Student: The target is an antibiotic biosynthesis monooxygenase from Mycobacterium, with this sequence: MTVTVTLELRFKPEEVAAGRELMGRTLEVTRAFEGNVRTYTLVDADDEAHWLIYEIWESVEADDAYRAFRAGEGKVTQLPPLLAAPPVKTRYVDSDI

The starting binder is an antibody Fv, with each chain numbered sequentially: VH: EVQLQQSGPELVQPGASVKISCKTSGYLLFGLIVHWVKQSHGKSLEWIGGIRFFNGGTSYKQSFKDKATLTVDKSSSTAYMELNSLTSEDSAVYYCATKGLAYWGQGTLVTVSA VL: DILLTQSPAILSVSPGERVSFSCRASQSDYNNHHWFQQRINGSPRLLIEYRPHRASGIPSRFSGSGSGTDFTLTINSVESEDIADYYCQQGYGSLRTFGSGTKLEIK

Predicted structure:
């Protein structure tokens, strides 16, 4: 079963340009990670520092493997200093409606 | 771009084992799964299993759990499949494939002599 | 167990005709449906990934469609280079399953 994951990011206002460049490289890896069906980068229309990363994964296993990669070898140590708040990750399953 | 180079053809006796290699090259190997697929002459493709490079995690089709063993060597970017206790039913072309089956090796012919 | 049923085993059409390949899955799994082409003596080639998306470099005459458990590959105008076997494939969790294949012949 596919799963959808949202990752809400709030950059420090002065770090938006750096965050944009870092996320470009980071999401290239995400899109290449096997099991990623699609990843969208969404920016709040009223706040350029507020982003939503919208990811579709083919299974819970694929998402779990990706998160394990990012917790270890693939850790993005450059991201936390750019953020005004911790990222918020939420995982969803499809509804029947 | 991902490229897959498989080891050459094997002629083996019944009861023996064979180990096929699949050397991968290219982009971001750690996130990839190497899948193995069997194709007997004139027959359909049959998925055997897959192994994820960064952690060695494996999944197998139930019918292959006692037949195939998948491993990886990250230092050489090479995946392996070992087939044990070979019979004539195991004679086939075996493919490795990766990145959601988008990239395929050239195939390795295994012939189990009678 | 996920089973993929492809029928018919052989399709025979004239150049320029539209052809459709059918695949039925025993269970649905969102967009985890794919189509492959295999020419004689060749490795399989990905055509449609995560239905309905064409893989990189695939001509626009190929399209994938379907919902639920019924899936279709269509070639709008068949060309001689399209002579091949065609397989559907579904993922379910970490498992993968191929259909039995349909051979395309050109009259």
């Amino acid at each position: 079963m596919t799963v959808t994951v949202t990752l809400e990011l709030r950059f420090k206002p002065e770090e938006v340009a750096a965050g944009r460049e870092l996320m470009g490289r980071t999401l290239e890896v995400t899109r290449a990670f096997e099991g990623n069906v699609r990843t969208y980068t969404l920016v709040d229309a009223d706040d350029e520092a507020h982003w939503l990363i919208y990811e579709i994964w083919e299974s819970v296993e694929a998402d779990d493997a990706y998160r394990a990669f990012r917790a270890g070898e693939g850790k993005v140590t450059q991201l936390p200093p750019l953020l005004a708040a911790p990222p918020v990750k939420t995982r969803y399953v499809d509804s029947d409606i | 771009e991902v490229q897959l180079q498989q080891s050459g053809p094997e002629l083996v006796q019944p009861g023996a084992s064979v180990k096929i290699s699949c050397k991968t090259s290219g982009y971001l190997l750690f996130g990839l799964i190497v899948h193995w697929v069997k194709q007997s002459h004139g027959k359909s493709l049959e998925w055997i299993g897959g192994i994820r490079f960064f952690n060695g995690g494996t999944s197998y089709k139930q019918s292959f759990k006692d037949k195939a063993t998948l491993t990886v060597d990250k230092s050489s970017s090479t995946a392996y499949m070992e087939l044990n206790s070979l019979t004539s039913e195991d004679s086939a072309v075996y493919y490795c494939a990766t990145k959601g089956l988008a990239y395929w090796g050239q195939g390795t012919l295994v012939t189990v002599s009678a | 167990d996920i089973l993929l049923t492809q029928s018919p085993a052989i399709l025979s059409v004239s150049p320029g005709e539209r052809v459709s390949f059918s695949c039925r899955a025993s269970q649905s799994d969102y967009n985890n449906h794919h189509w492959f082409q295999q020419r004689i003596n060749g490795s399989p080639r990905l055509l449609i990934e995560y239905r309905p998306h064409r893989a990189s470099g695939i001509p626009s005459r190929f399209s994938g469609s379907g919902s639920g458990t019924d899936f279709t590959l269509t070639i709008n105008s068949v060309e001689s280079e399209d002579i091949a076997d065609y397989y559907c494939q579904q993922g379910y969790g970490s498992l993968r399953t191929f259909g039995s294949g349909t051979k395309l012949e050109i009259k």

Where does it sit?

Tutor: Every structure and outcome here is computed, and none comes from an experiment. The heavy chain meets the target's Phe33 and Glu34 loop and nearby helical residues, including Val29, Ala32, Ala65 and Phe69. The light chain reaches the target's N-terminus, Val37, Arg38 and Glu58.

Student: What happens with light R96Q, in CDR-L3?

Tutor: The modelled interaction gets much weaker. Arg96 forms a salt bridge with the target's Glu58, and with neutral glutamine the antibody has no reliable placement. That leaves it unclear whether the lost bridge is the cause. The start remains the working design.

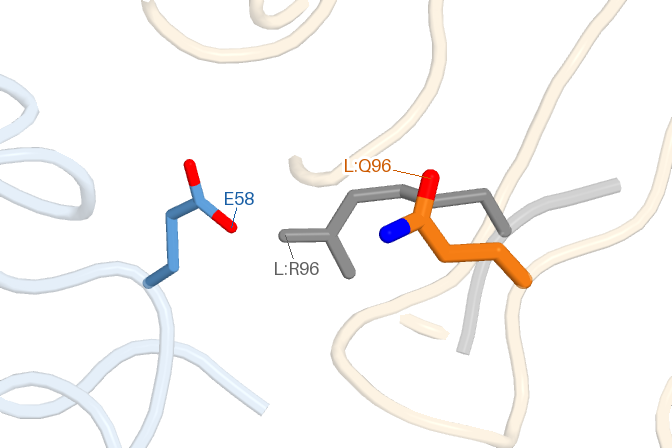
Light R96Q near Glu58, with the old side chain gray, the new one orange and target residues blue. Here and below, any dashes link polar atoms that lie close in one sampled model; a bond that most other predictions lack is treated as absent in the text.

Student: And heavy G31L, in CDR-H1?

Tutor: This is a predicted gain. Gly31 offers only a backbone hydrogen bond to the target's Glu34. Leucine keeps it and nestles against Val29, Ala32, Phe33 and Phe69, plausibly covering nonpolar surface that glycine cannot. Heavy Leu28 leaves Val29, while light Asp29 and Tyr30 gain contacts with the target's Thr2 and Ile56, respectively. This becomes the working design.

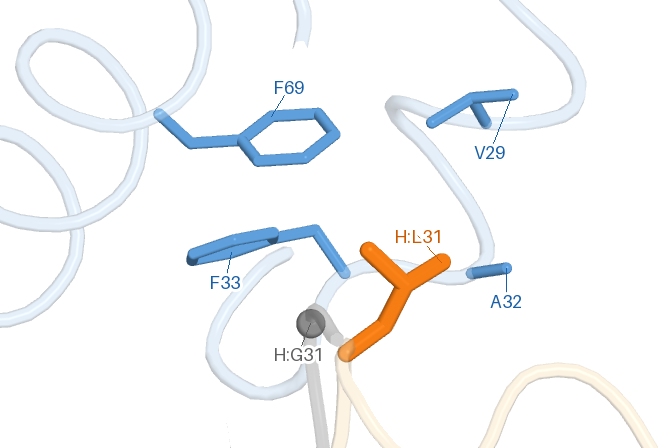
Heavy G31L with the target's Val29, Ala32, Phe33 and Phe69.

Student: What about heavy K99Y/light D29F, in CDR-H3 and CDR-L1?

Tutor: The calculation strongly disfavors the pair. Lys99 hydrogen-bonds through its backbone to the target's Glu34, and Asp29 touches Met1 and hydrogen-bonds to Thr2. With two aromatics in their place, no dependable complex emerges. Either could be responsible, and neither is kept.

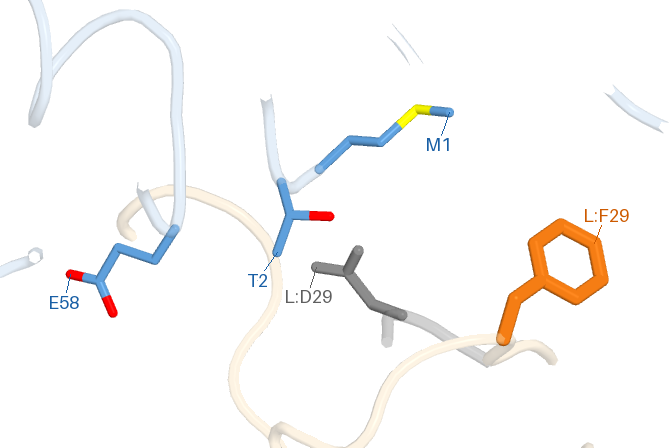
Light D29F, laid onto the earlier design's pose, with the target's Met1, Thr2 and Glu58.

Student: How does heavy R52W fare, in CDR-H2?

Tutor: Predicted binding is sharply reduced. Arg52 hydrogen-bonds to the backbone of the target's Glu34, pairs with Glu61 and rests against Ala65. The tryptophan candidate finds no convincing position, perhaps because a rigid, uncharged ring cannot span those partners. Arginine stays.

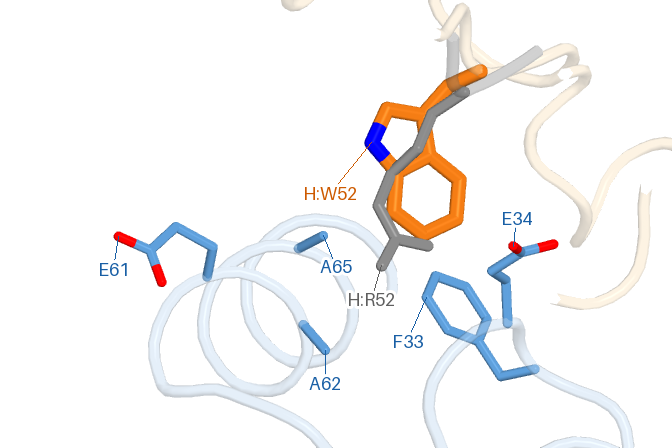
Heavy R52W with the target's Glu34, Glu61 and Ala65.

Student: What does heavy L32Y do, in CDR-H1?

Tutor: Predicted binding is essentially unchanged. Leucine and tyrosine both only graze the target's Ala32 and Glu34, so the ring probably has little to work with. A salt bridge appears between heavy Lys74 and the target's Glu73 without evident benefit, and Leu32 remains.

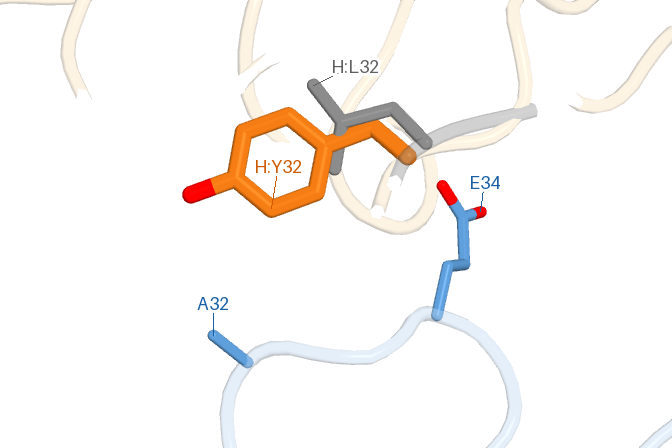
Heavy L32Y beside the target's Ala32 and Glu34.

Student: And heavy I33K/light Y30R, in CDR-H1 and CDR-L1?

Tutor: This candidate is expected to be a stronger binder. Lys33 retains isoleucine's backbone hydrogen bond and packing with the target's Glu34. Tyr30 lies against the target's Thr2, Val37 and Ile56, whereas Arg30 hydrogen-bonds to Thr2 and Thr4 and forms a salt bridge with Asp94. Light Asp29 also settles against Thr2. Added positive charge may suit this acidic surface, but the credit cannot be divided. Both replacements enter the working design.

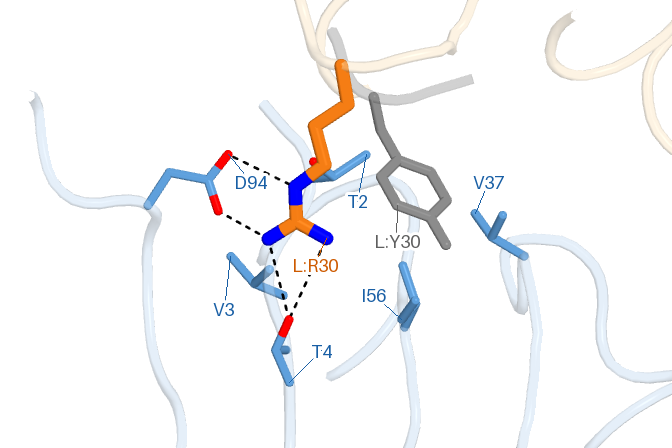
Light Y30R with the target's Thr2, Thr4, Val37, Ile56 and Asp94.

Student: What comes of heavy G100D, in CDR-H3?

Tutor: The modelled interaction stays about as strong. Aspartate preserves glycine's backbone hydrogen bond to the target's Glu34, although it brings negative charge near Glu34 and Glu58, and light Asp29 loses its packing on Thr2. The contacts do not explain why repulsion costs so little. Gly100 is retained.

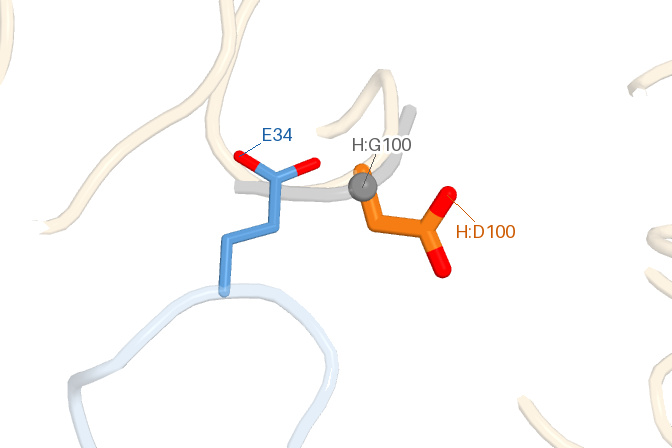
Heavy G100D beside the target's Glu34.

Student: And heavy T98D, in the same loop?

Tutor: That brings a large predicted loss. Either residue merely brushes the target's Glu34, but the neighbors shift. Heavy Lys33 and Lys99 lose their backbone hydrogen bonds to Glu34, and light Arg30 loses its bond to Thr2. New packing by Lys99 and a bridge from light Arg96 to Glu34 do not compensate. Aspartate may disturb the loops holding Glu34, so threonine stays.

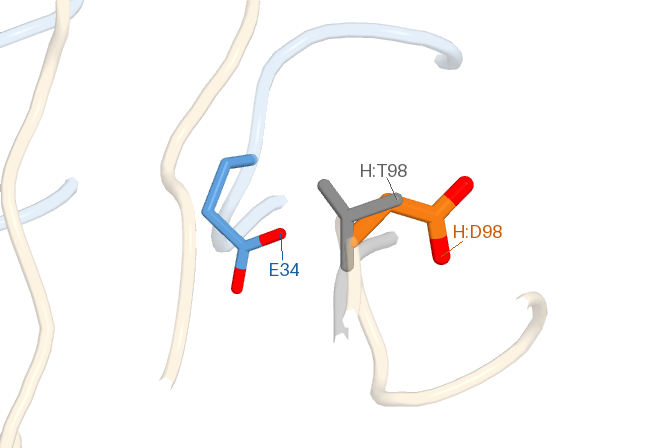
Heavy T98D near the target's Glu34.

Student: How about heavy F54D, in CDR-H2?

Tutor: It is expected to be a much weaker binder. Phe54 lies against the target's Phe33, Ala65 and Phe69, and with aspartate the docking becomes uncertain. A small charged group is probably a poor cover for that hydrophobic patch. The working design keeps phenylalanine.

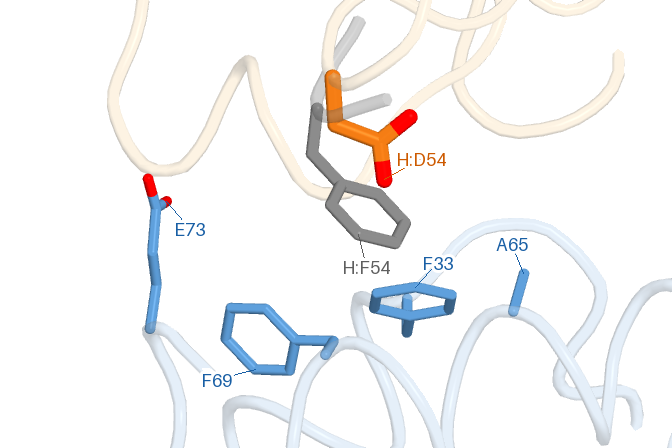
Heavy F54D with the target's Phe33, Ala65 and Phe69.

Student: What if light R96H is tried?

Tutor: The calculation finds little difference. Histidine gives up the salt bridge to the target's Glu58 and makes no lasting contact of its own. The bridge therefore looks dispensable in this design, and the contacts leave glutamine's earlier result unexplained. Arg96 is kept.

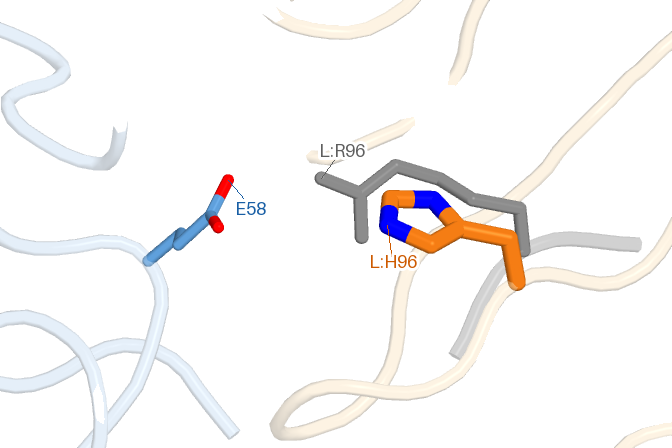
Light R96H near the target's Glu58.

Student: And light D29G, in CDR-L1?

Tutor: The modelled interaction gets weaker. Asp29 touches the target's Met1 and Thr2 and hydrogen-bonds to both the backbone and side chain of Thr2. Glycine sustains none of this, and light Arg30 loses its bond to Thr4. Aspartate seems to steady this loop against the N-terminus, and it stays.

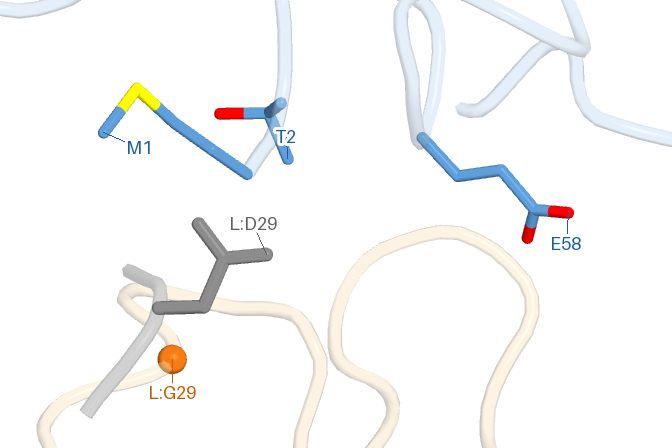
Light D29G with the target's Met1, Thr2 and Glu58.

Student: What about heavy K33H/R52K?

Tutor: Predicted binding is greatly reduced. Both original residues engage the target's Glu34, and Arg52 also reaches Glu61 and Ala65, but the candidate yields no trustworthy arrangement. Lysine keeps arginine's charge without its broad hydrogen-bonding group, which might matter, though His33 could equally be responsible. Neither carries forward.

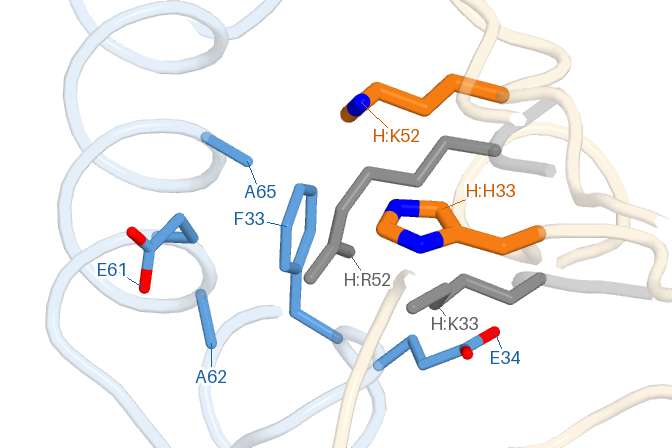
Heavy K33H/R52K with the target's Glu34, Glu61 and Ala65.

Student: How does heavy L31T compare?

Tutor: There is no clear predicted gain or loss. Threonine keeps the backbone bond to the target's Glu34 and the packing on Ala32 and Phe33, but misses Val29 and Phe69. Light Asp29 and Arg30 also loosen their hold on Thr2. Covering Ala32 and Phe33 may thus be the useful part of leucine's role. Leu31 remains.

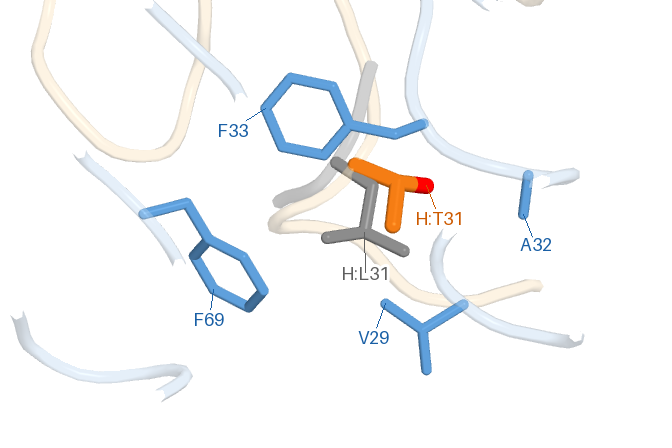
Heavy L31T with the target's Val29, Ala32, Phe33 and Phe69.

Student: And heavy R52Y/light R30S?

Tutor: The pair is disfavored by the calculation. Tyr52 leans on the target's Phe33, Glu34 and Ala65, but lacks arginine's hydrogen bond and its bridge to Glu61. Ser30 gives up Thr2, Thr4 and Asp94, and light Asp29 lets go of Thr2. Heavy Tyr27 and light Tyr50 add contacts with the target's Glu28 and Glu58, respectively. The lost polar links probably outweigh these additions, though neither replacement is isolated. Both arginines stay.

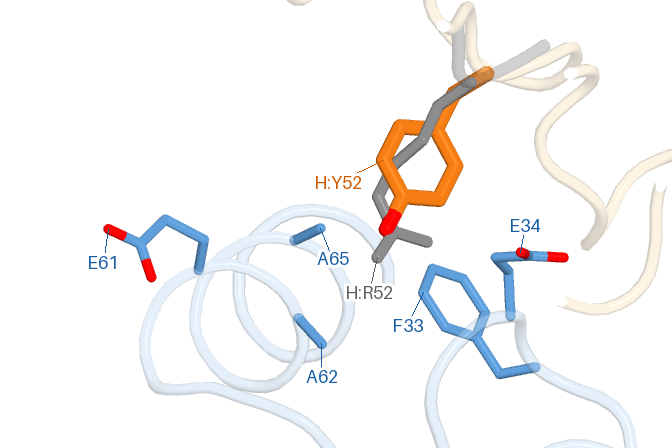
Heavy R52Y with the target's Phe33, Glu34, Glu61 and Ala65.

Student: What happens with heavy F30Q, in CDR-H1?

Tutor: Predicted binding is improved. Glutamine rests against the target's Phe69 as phenylalanine does, and light Arg30 loses its hydrogen bond to Thr2, so the contacts do not account for the gain. Gln30 joins the working design.

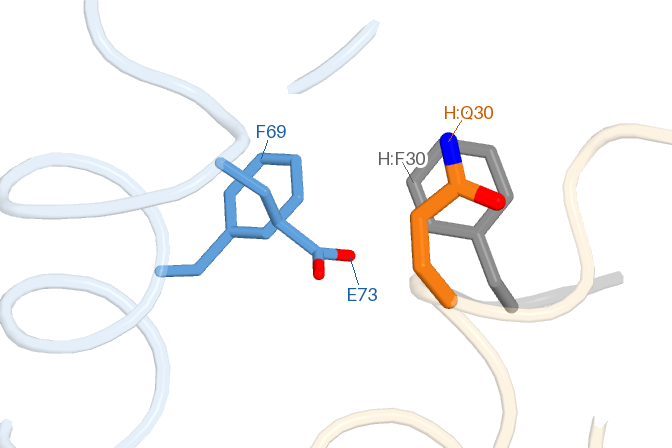
Heavy F30Q with the target's Phe69 and Glu73.

Student: Which design is best overall?

Tutor: The one carrying heavy F30Q/G31L/I33K and light Y30R. It is expected to be a much stronger binder than the start, and its interface is modelled with confidence. Its sequence is: VH: EVQLQQSGPELVQPGASVKISCKTSGYLLQLLKVHWVKQSHGKSLEWIGGIRFFNGGTSYKQSFKDKATLTVDKSSSTAYMELNSLTSEDSAVYYCATKGLAYWGQGTLVTVSA VL: DILLTQSPAILSVSPGERVSFSCRASQSDRNNHHWFQQRINGSPRLLIEYRPHRASGIPSRFSGSGSGTDFTLTINSVESEDIADYYCQQGYGSLRTFGSGTKLEIK

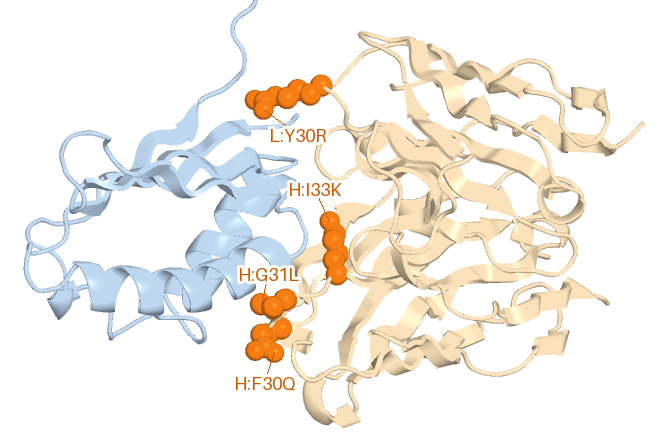
The final complex, with the target pale blue, the binder pale orange and side chains that differ from the start as orange spheres.

Student: So what does this target want from a binder?

Tutor: The predictions favor surrounding the target's Glu34 with hydrogen bonds, here from the backbones of heavy 31, 33, 99 and 100 and from heavy His35 and Arg52. On the neighboring hydrophobic patch, they favor phenylalanine at heavy 54, leucine or threonine at heavy 31, and glutamine over phenylalanine at heavy 30.

The polar surface appears to suit arginine at heavy 52, reaching Glu61, and aspartate at light 29, holding Thr2. Arginine at light 30, reaching Asp94, is favored together with lysine at heavy 33. Light 96 accepts arginine or histidine.

The predictions argue against aspartate at heavy 54 or 98, tryptophan at heavy 52, glycine at light 29 and glutamine at light 96. Charge alone is an unreliable guide, since heavy 100 tolerates aspartate near two target glutamates. The clearer pattern is to preserve the hydrogen bonds around Glu34 and cover the nonpolar surface beside it.